The binder covered a largely basic and aromatic surface of a GIY-YIG domain-containing protein. A lysine- and arginine-bearing loop, which also carries a tyrosine, a histidine and a tryptophan, ran through this patch, with strand residues to one side and more charged groups to the other. The binder was an 82-residue minibinder of three helices. All structures and binding outcomes here are computed predictions, with no affinity measurements behind them.

Target sequence: MKGTYTLLIKLPRDREIKIGALGEIMFREGGYAYVGSGLKSLEARIERHLREEKRYHWHIDYFLPESKIKKVIYIESDKRKECVIAYKLDEVFSKIEDFGSSDCKCKSHLFFSKHISKLEEKIVSIFREIGSKPRKW

Starting binder sequence: VPPETARDRNRRYIELMGEESERALDRLVAAIDKLEDPEAERRLFAELDELQDRFFRGEISEEEFIREMRRLTREAKRLRSQ

Folding the sequences together gives this model.
């Protein structure tokens, strides 16, 4: 299927992590939401994020080994909606500048909250607002 | 001996990659991701994976790695405009 998804991620302690060409970034302990799309295969993209054995292609690939994916929430969509979702998350949550956004106009696709449940609540609300029923993986 | 963790591979990857090679990788991945044809995407990612393996094994220099990634970026852009 085609769609847009969010990864709800827990970072268990403060960590400095090199994120590709962005260089070293200090990440706070807490919850993170990553927004992406899978327009060729949503299933393959999500399964790749969940796999430990992979070569590093995207910025998120540098972050995931230090952290744990807690939930994946997605919608089925023929159109890329990650920037719409990212803009709405940016209204409420801190962003990691330029993360995962080198090929789009968004300022970031990774967002932070000390309380991961607040990210989940907002993500579910955003998906409903854009006319799509959120699903859990 | 326990299997290598993703964190251990990431550490070694970071140690070998310079700033210019990281930029070249980011550009290549973005160009491949914009392809509509799944077969072209699979082929170009397979070529990138092979280049990464050769670089990590010391078989090609960082300069060669960057040059080949830039070549693949041009190929991806060409395929997208066809």
């Amino acid at each position: 299927m085609k769609g847009t998804y969010t990864l709800l991620i827990k970072l268990p302690r403060d960590r400095e992590i090199k994120i590709g060409a962005l260089g070293e970034i200090m990440f706070r302990e807490g919850g993170y939401a990553y927004v992406g799309s899978g327009l060729k295969s949503l299933e393959a993209r999500i399964e790749r994020h969940l796999r430990e054995e992979k070569r590093y292609h995207w910025h998120i690939d540098y972050f995931l080994p230090e952290s744990k994916i807690k939930k994946v929430i997605y919608i089925e969509s023929d159109k890329r909606k990650e920037c719409v979702i990212a803009y709405k998350l940016d209204e409420v949550f801190s962003k990691i500048e330029d993360f995962g956004s080198s090929d789009c106009k968004c300022k970031s696709h990774l967002f932070f909250s000390k309380h991961i449940s607040k990210l989940e609540e907002k993500i579910v609300s955003i998906f409903r607002e854009i006319g799509s029923k959120p699903r859990k993986w | 001996v326990p299997p290598e963790t993703a964190r251990d591979r990431n550490r070694r990857y970071i140690e070998l990659m310079g700033e210019e090679s990281e930029r070249a990788l980011d550009r290549l991945v973005a160009a491949i991701d914009k392809l509509e044809d799944p077969e072209a995407e699979r082929r170009l990612f397979a070529e990138l994976d092979e280049l990464q393996d050769r670089f990590f094994r010391g078989e090609i220099s960082e300069e060669e790695f960057i040059r080949e990634m830039r070549r693949l970026t041009r190929e991806a852009k060409r395929l997208r405009s066809q």

Each variant was built on the current lead, initially the starting binder, and compared with it.

## Variant 1: L25H

L25H raised predicted affinity greatly and was carried forward. In the binder's second helix, Leu25 had only grazed target Tyr56 and Tyr62. The histidine packed against target His57 and hydrogen-bonded to it, while binder Asn10 gained contacts with target Arg55 and the Tyr56 backbone. A polar ring probably suited this aromatic, polar loop better than an aliphatic chain.

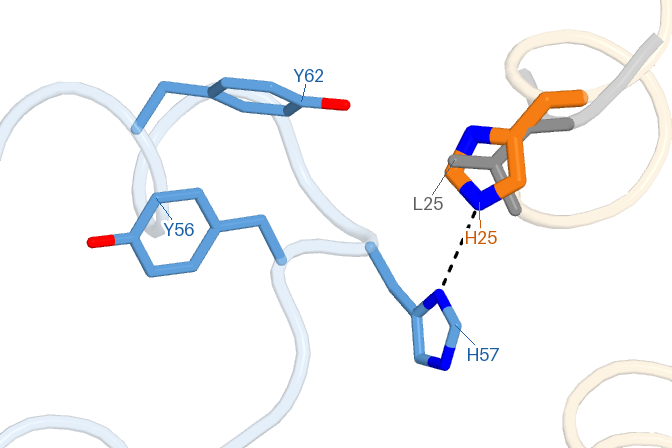
L25H, with the old side chain in gray, the new one in orange, and target Tyr56, His57 and Tyr62 in blue. Dashes in these pictures mark polar contacts in a single prediction; the text goes by what most predictions agree on, which may be fewer bonds.

## Variant 2: Q52M

Q52M was predicted to diminish binding. Gln52, in the binder's third helix, had hydrogen-bonded to target Arg55, whereas methionine only packed against it. The arginine seemed to favor an amide oxygen over a nonpolar neighbor.

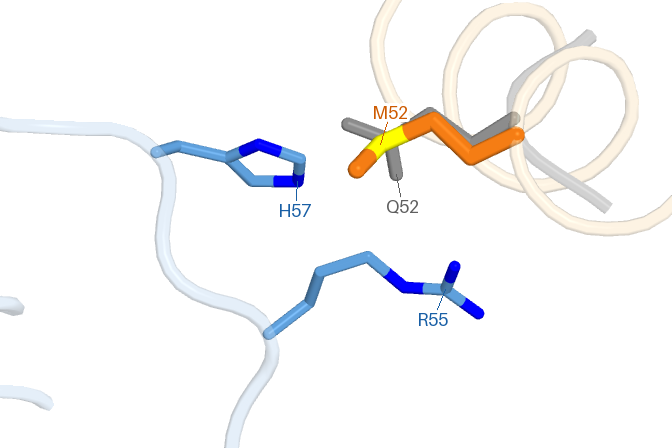
Q52M beside target Arg55 and His57.

## Variant 3: F45E

With F45E, predicted affinity was far lower. Phe45, in the binder's third helix, had packed against target His57 and Trp58. Glutamate made no lasting contact, and binder Asp33 also stopped packing on Trp58. These rings apparently needed a hydrophobic partner, however basic their surroundings.

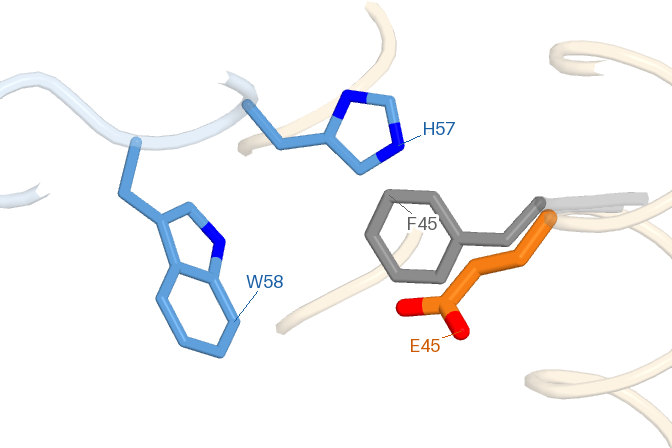
F45E with target His57 and Trp58.

## Variant 4: E22A

E22A was predicted to boost binding and joined the lead. Glu22, in the binder's second helix, had formed a salt bridge with target Lys18 and packed on Gly20 and Ala21. Alanine kept only the Ala21 contact. Lost contacts do not explain a gain, but an exposed salt bridge may be worth little, and alanine favors a helix.

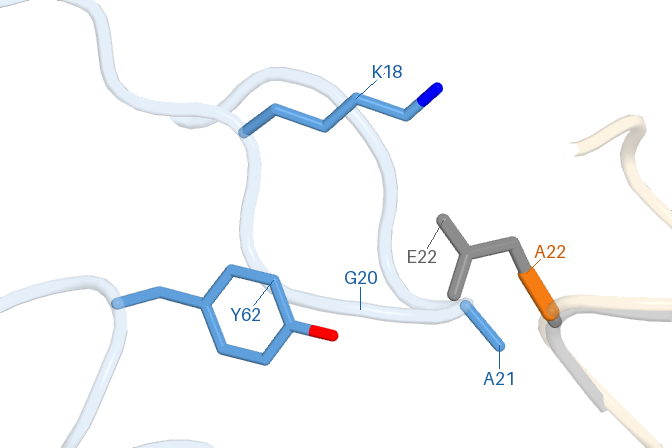
E22A near target Lys18, Gly20, Ala21 and Tyr62.

## Variant 5: E19P

E19P lowered predicted affinity. Neither residue made a lasting target contact from this spot in the binder's second helix. However, binder His25 lost its hydrogen bond to target His57, and binder Leu48 lost its packing there. Proline's rigid backbone may have shifted the helix.

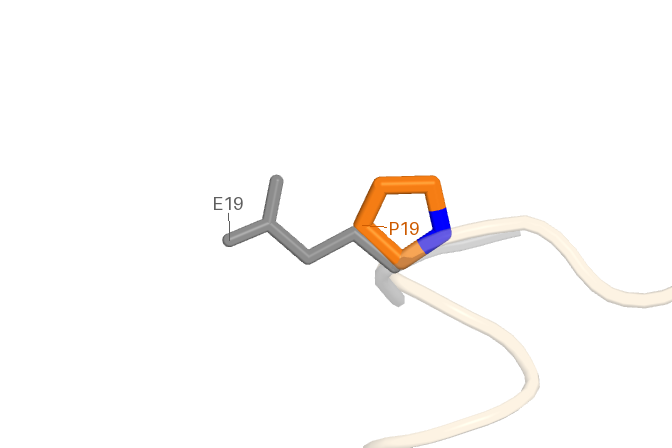
E19P, with no target residue close enough to draw.

## Variant 6: H25Q

Predicted affinity fell sharply with H25Q. Glutamine exchanged the histidine's contacts with target His57 for hydrogen bonds to target Tyr62 and the Tyr56 backbone. Binder Asn10 also lost the contacts it had gained with L25H. Since both leucine and glutamine fared much worse, the ring's fit probably mattered more than polarity alone.

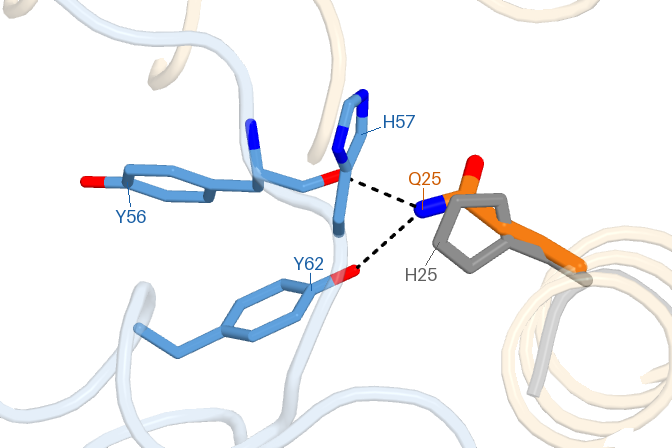
H25Q among target Tyr56, His57 and Tyr62.

## Variant 7: V29I/L48A

V29I/L48A was predicted to diminish binding. In the binder's second helix, isoleucine packed on target His57 and Trp58 as valine had. In the third, alanine gave up Leu48's contact with His57. That loss was a plausible cause, although the pair did not separate the two effects.

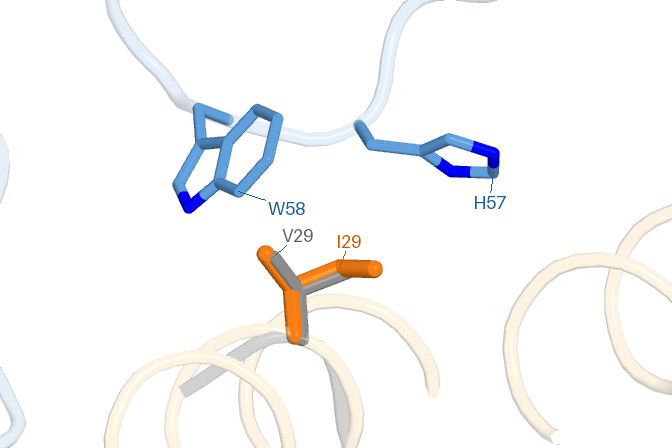
V29I against target His57 and Trp58.

## Variant 8: R9A/K34R

R9A/K34R gave higher predicted affinity and became the current lead. Arg9, in the binder's first helix, had sat close to the like-charged target Arg55. Alanine packed against that arginine instead, and binder Ala6 gained packing on target Lys54 and Arg55.

In the second helix, Arg34 kept the lysine's packing on target Asp103, but lost its hydrogen bond to that backbone and approached the positive target Arg80. Relief of repulsion at position 9 was an attractive explanation, but neither substitution was tested alone. Binder His25 also lost its hydrogen bond to target His57, suggesting that this bond was dispensable.

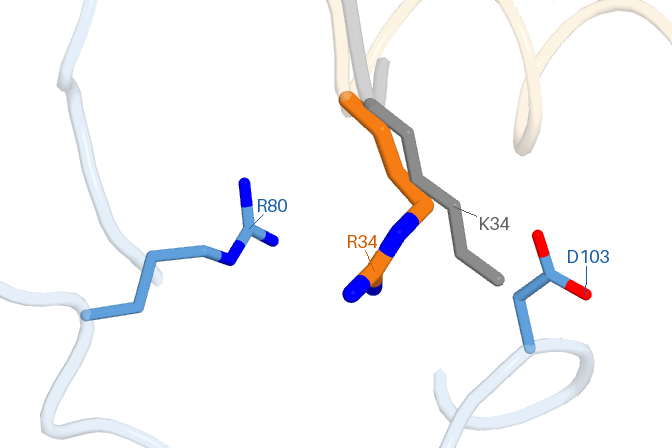
K34R beside target Arg80 and Asp103.

## Variant 9: F45G

F45G brought a large drop in predicted affinity. Glycine left nothing to pack on target His57 and Trp58, and binder Asp33 lost both its packing and its hydrogen bond with Trp58. As with glutamate, losing the hydrophobic ring was the likely cause, perhaps compounded by a less stable helix.

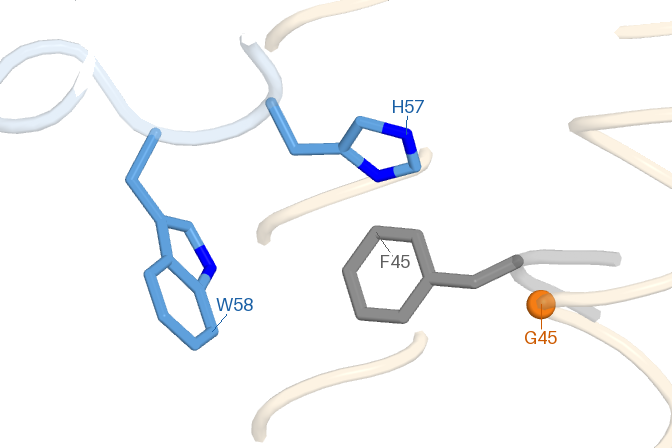
F45G opposite target His57 and Trp58.

## Variant 10: A6K/P38L

Predicted affinity was lower for A6K/P38L. In the binder's first helix, lysine made packing and backbone contacts with target Glu53 and still touched Lys54, but lost alanine's contact with Arg55. Leu38, in the third helix, packed on target Lys40 as proline had. Either added charge beside a basic loop or altered helix geometry could have been responsible.

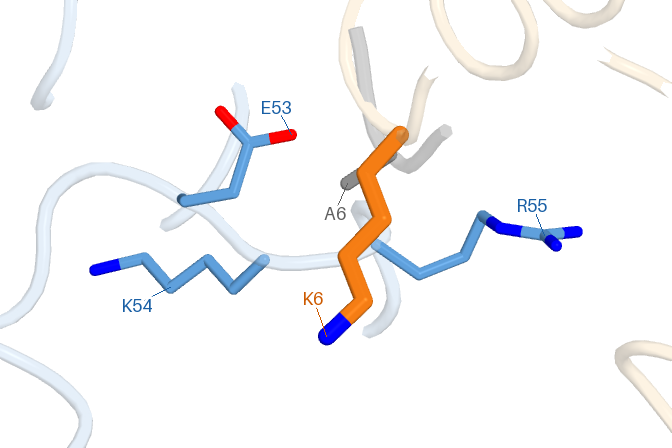
A6K near target Glu53, Lys54 and Arg55.

## Variant 11: A6Y/I32D

A6Y/I32D was predicted to diminish binding greatly. Binder Tyr6 extended alanine's packing to target Glu53. In the second helix, Ile32 had merely brushed target Lys40, whereas aspartate formed a salt bridge with target Arg45 and packed on Trp58. Binder Ala9, Tyr13 and Ala30 all lost packing contacts. Crowding at position 6, or a charge replacing a hydrophobic residue at 32, may have outweighed the additions.

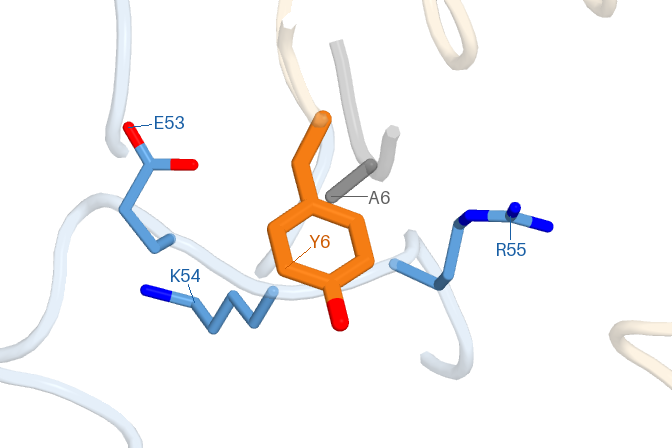
A6Y alongside target Glu53, Lys54 and Arg55.

## Variant 12: A9W

A9W left predicted affinity about the same, and the lead kept alanine. Tryptophan packed on target Arg55 just as alanine had, while other contacts came and went. The position evidently had room for bulk but gained nothing from it.

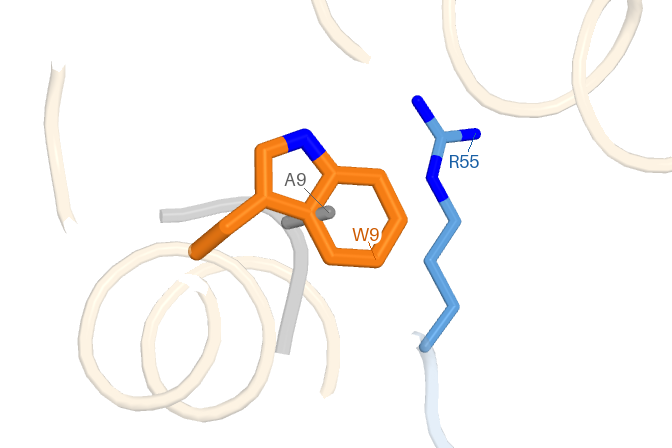
A9W next to target Arg55.

## Variant 13: A9S

With A9S, predicted affinity was essentially unchanged, so alanine stayed. Serine replaced packing with a hydrogen bond to target Arg55, while binder Asp49 and Gln52 lost theirs to that residue. Position 9 thus tolerated uncharged side chains of very different size and polarity.

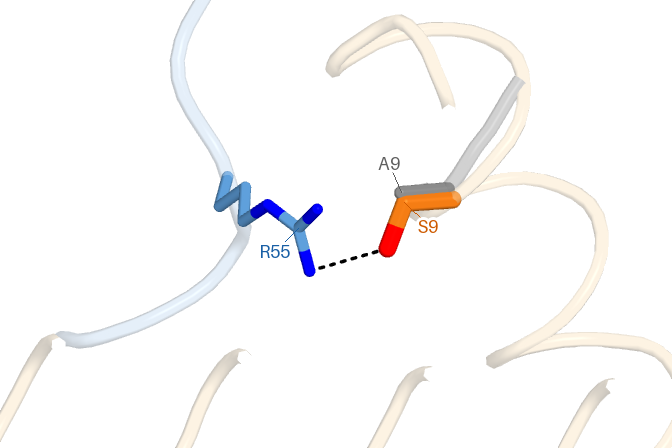
A9S next to target Arg55.

## Variant 14: V29Y

V29Y made predicted affinity much lower. Tyrosine kept valine's packing on target His57 and Trp58, and added packing and a hydrogen bond with His59. However, binder His25 stopped packing on His57, and binder Asp33 lost its hydrogen bond to Trp58. The large ring probably displaced its neighbors in a space better suited to valine.

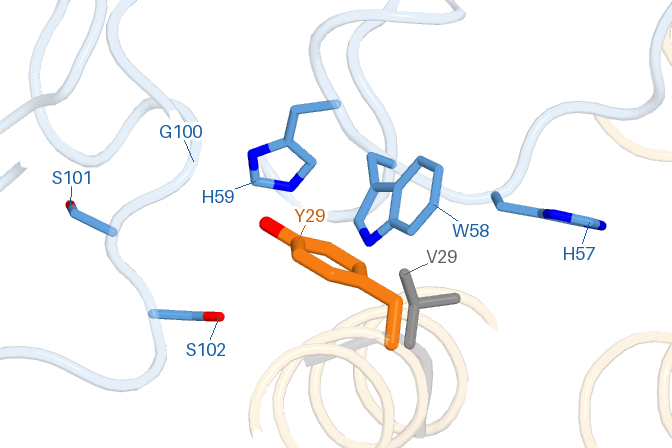
V29Y with target His57, Trp58, His59 and Gly100 to Ser102.

## Variant 15: D53W

D53W was predicted to diminish binding markedly. Asp53, in the binder's third helix, had formed a salt bridge with target Arg55, and tryptophan offered only packing. As at position 52, the arginine appeared to prefer an oxygen-bearing partner.

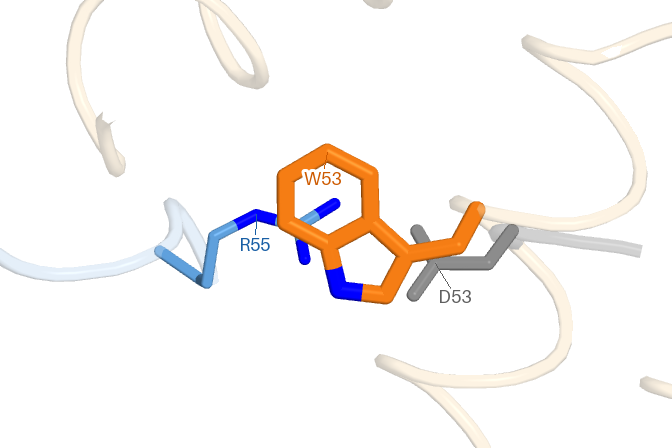
D53W facing target Arg55.

## Variant 16: F45V/L48S

F45V/L48S gave lower predicted affinity. Valine lost phenylalanine's packing on target Trp58 and only skimmed His57, while serine gave up Leu48's faint contact with His57. Binder Met17 gained contacts with target Lys18 and Tyr62, which evidently did not compensate. The decline was milder than with F45E or F45G, perhaps because valine preserved some hydrophobic bulk.

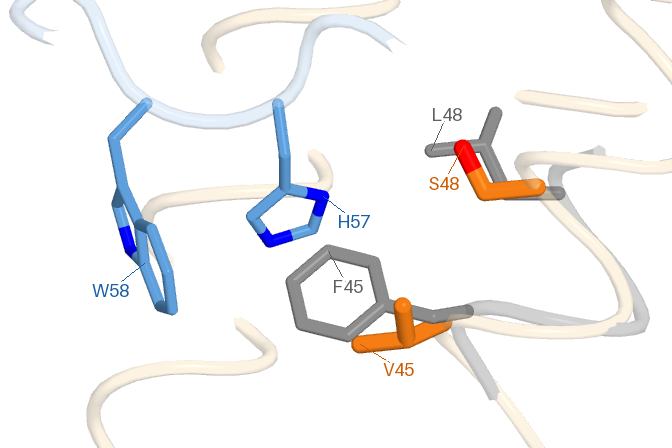
F45V/L48S with target His57 and Trp58.

## Variant 17: D37S/E41G

Predicted affinity declined with D37S/E41G. In the loop before the binder's third helix, both aspartate and serine at position 37 scarcely reached target Lys40. Within that helix, glycine gave up Glu41's packing and salt bridge with Lys40. This was the clearer loss, though removing either negative charge, or putting glycine in a helix, could have contributed.

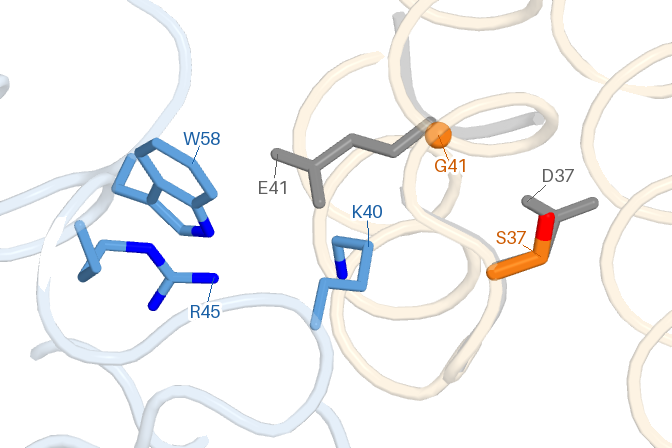
D37S/E41G near target Lys40, Arg45 and Trp58.

## Variant 18: L48A

L48A alone was predicted to diminish binding. Leu48 had only lightly touched target His57, yet with alanine, binder Ile14, His25 and Asp33 lost their packing on target Tyr56, His57 and Trp58, respectively. Leucine may have braced the binder's helices against the loop. Its removal could also account for the decline with V29I/L48A, leaving V29I unresolved.

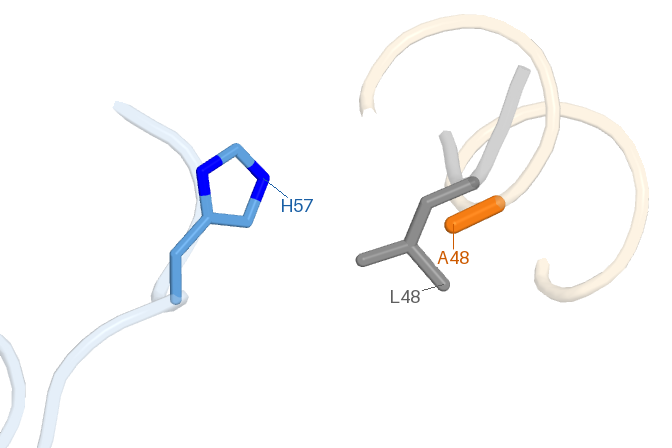
L48A near target His57.

## The overall lead and what the target favors

The best design combined R9A/E22A/L25H/K34R. Its predicted affinity was far higher than the starting binder's, and its interface was modelled with confidence.

Final binder sequence: VPPETARDANRRYIELMGEESARAHDRLVAAIDRLEDPEAERRLFAELDELQDRFFRGEISEEEFIREMRRLTREAKRLRSQ

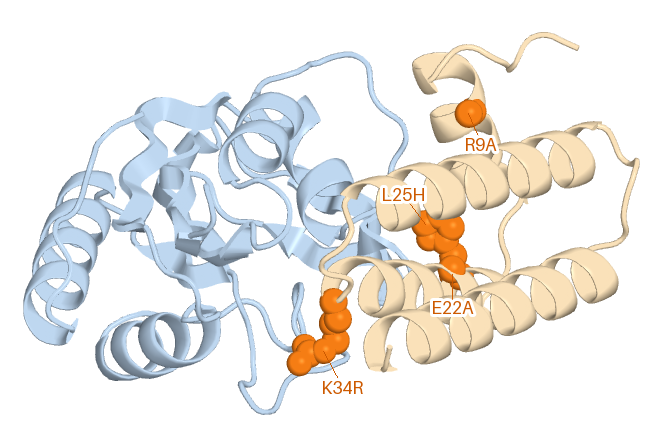
The final complex, with the target in pale blue, the binder in pale orange and the side chains that differ from the start as orange spheres.

The predictions favored a close fit around target His57 and Trp58. On the binder, that meant histidine at 25, a compact valine at 29 and phenylalanine at 45, supported by leucine at 48. Target Arg55 was best served by binder Gln52 and Asp53, with an uncharged residue at 9. Alanine was preferred to glutamate at binder position 22, and the salt bridge from binder Glu41 to target Lys40 looked worth keeping.

Binder Asp33 formed salt bridges with target Arg45 and Arg80, Asn10 hydrogen-bonded to the target loop's backbone, and Asp26 to target His59. None was substituted, so their value remained untested.

The predictions argued against shrinking or charging binder position 45, shortening 48, putting a large aromatic at 29 or proline at 19, and replacing the polar partners of target Arg55 with hydrophobic ones. Larger residues at position 6 also fared poorly, though only in paired substitutions. New hydrogen bonds and salt bridges did not raise predicted affinity when they came at the expense of the fit around the target's aromatic loop.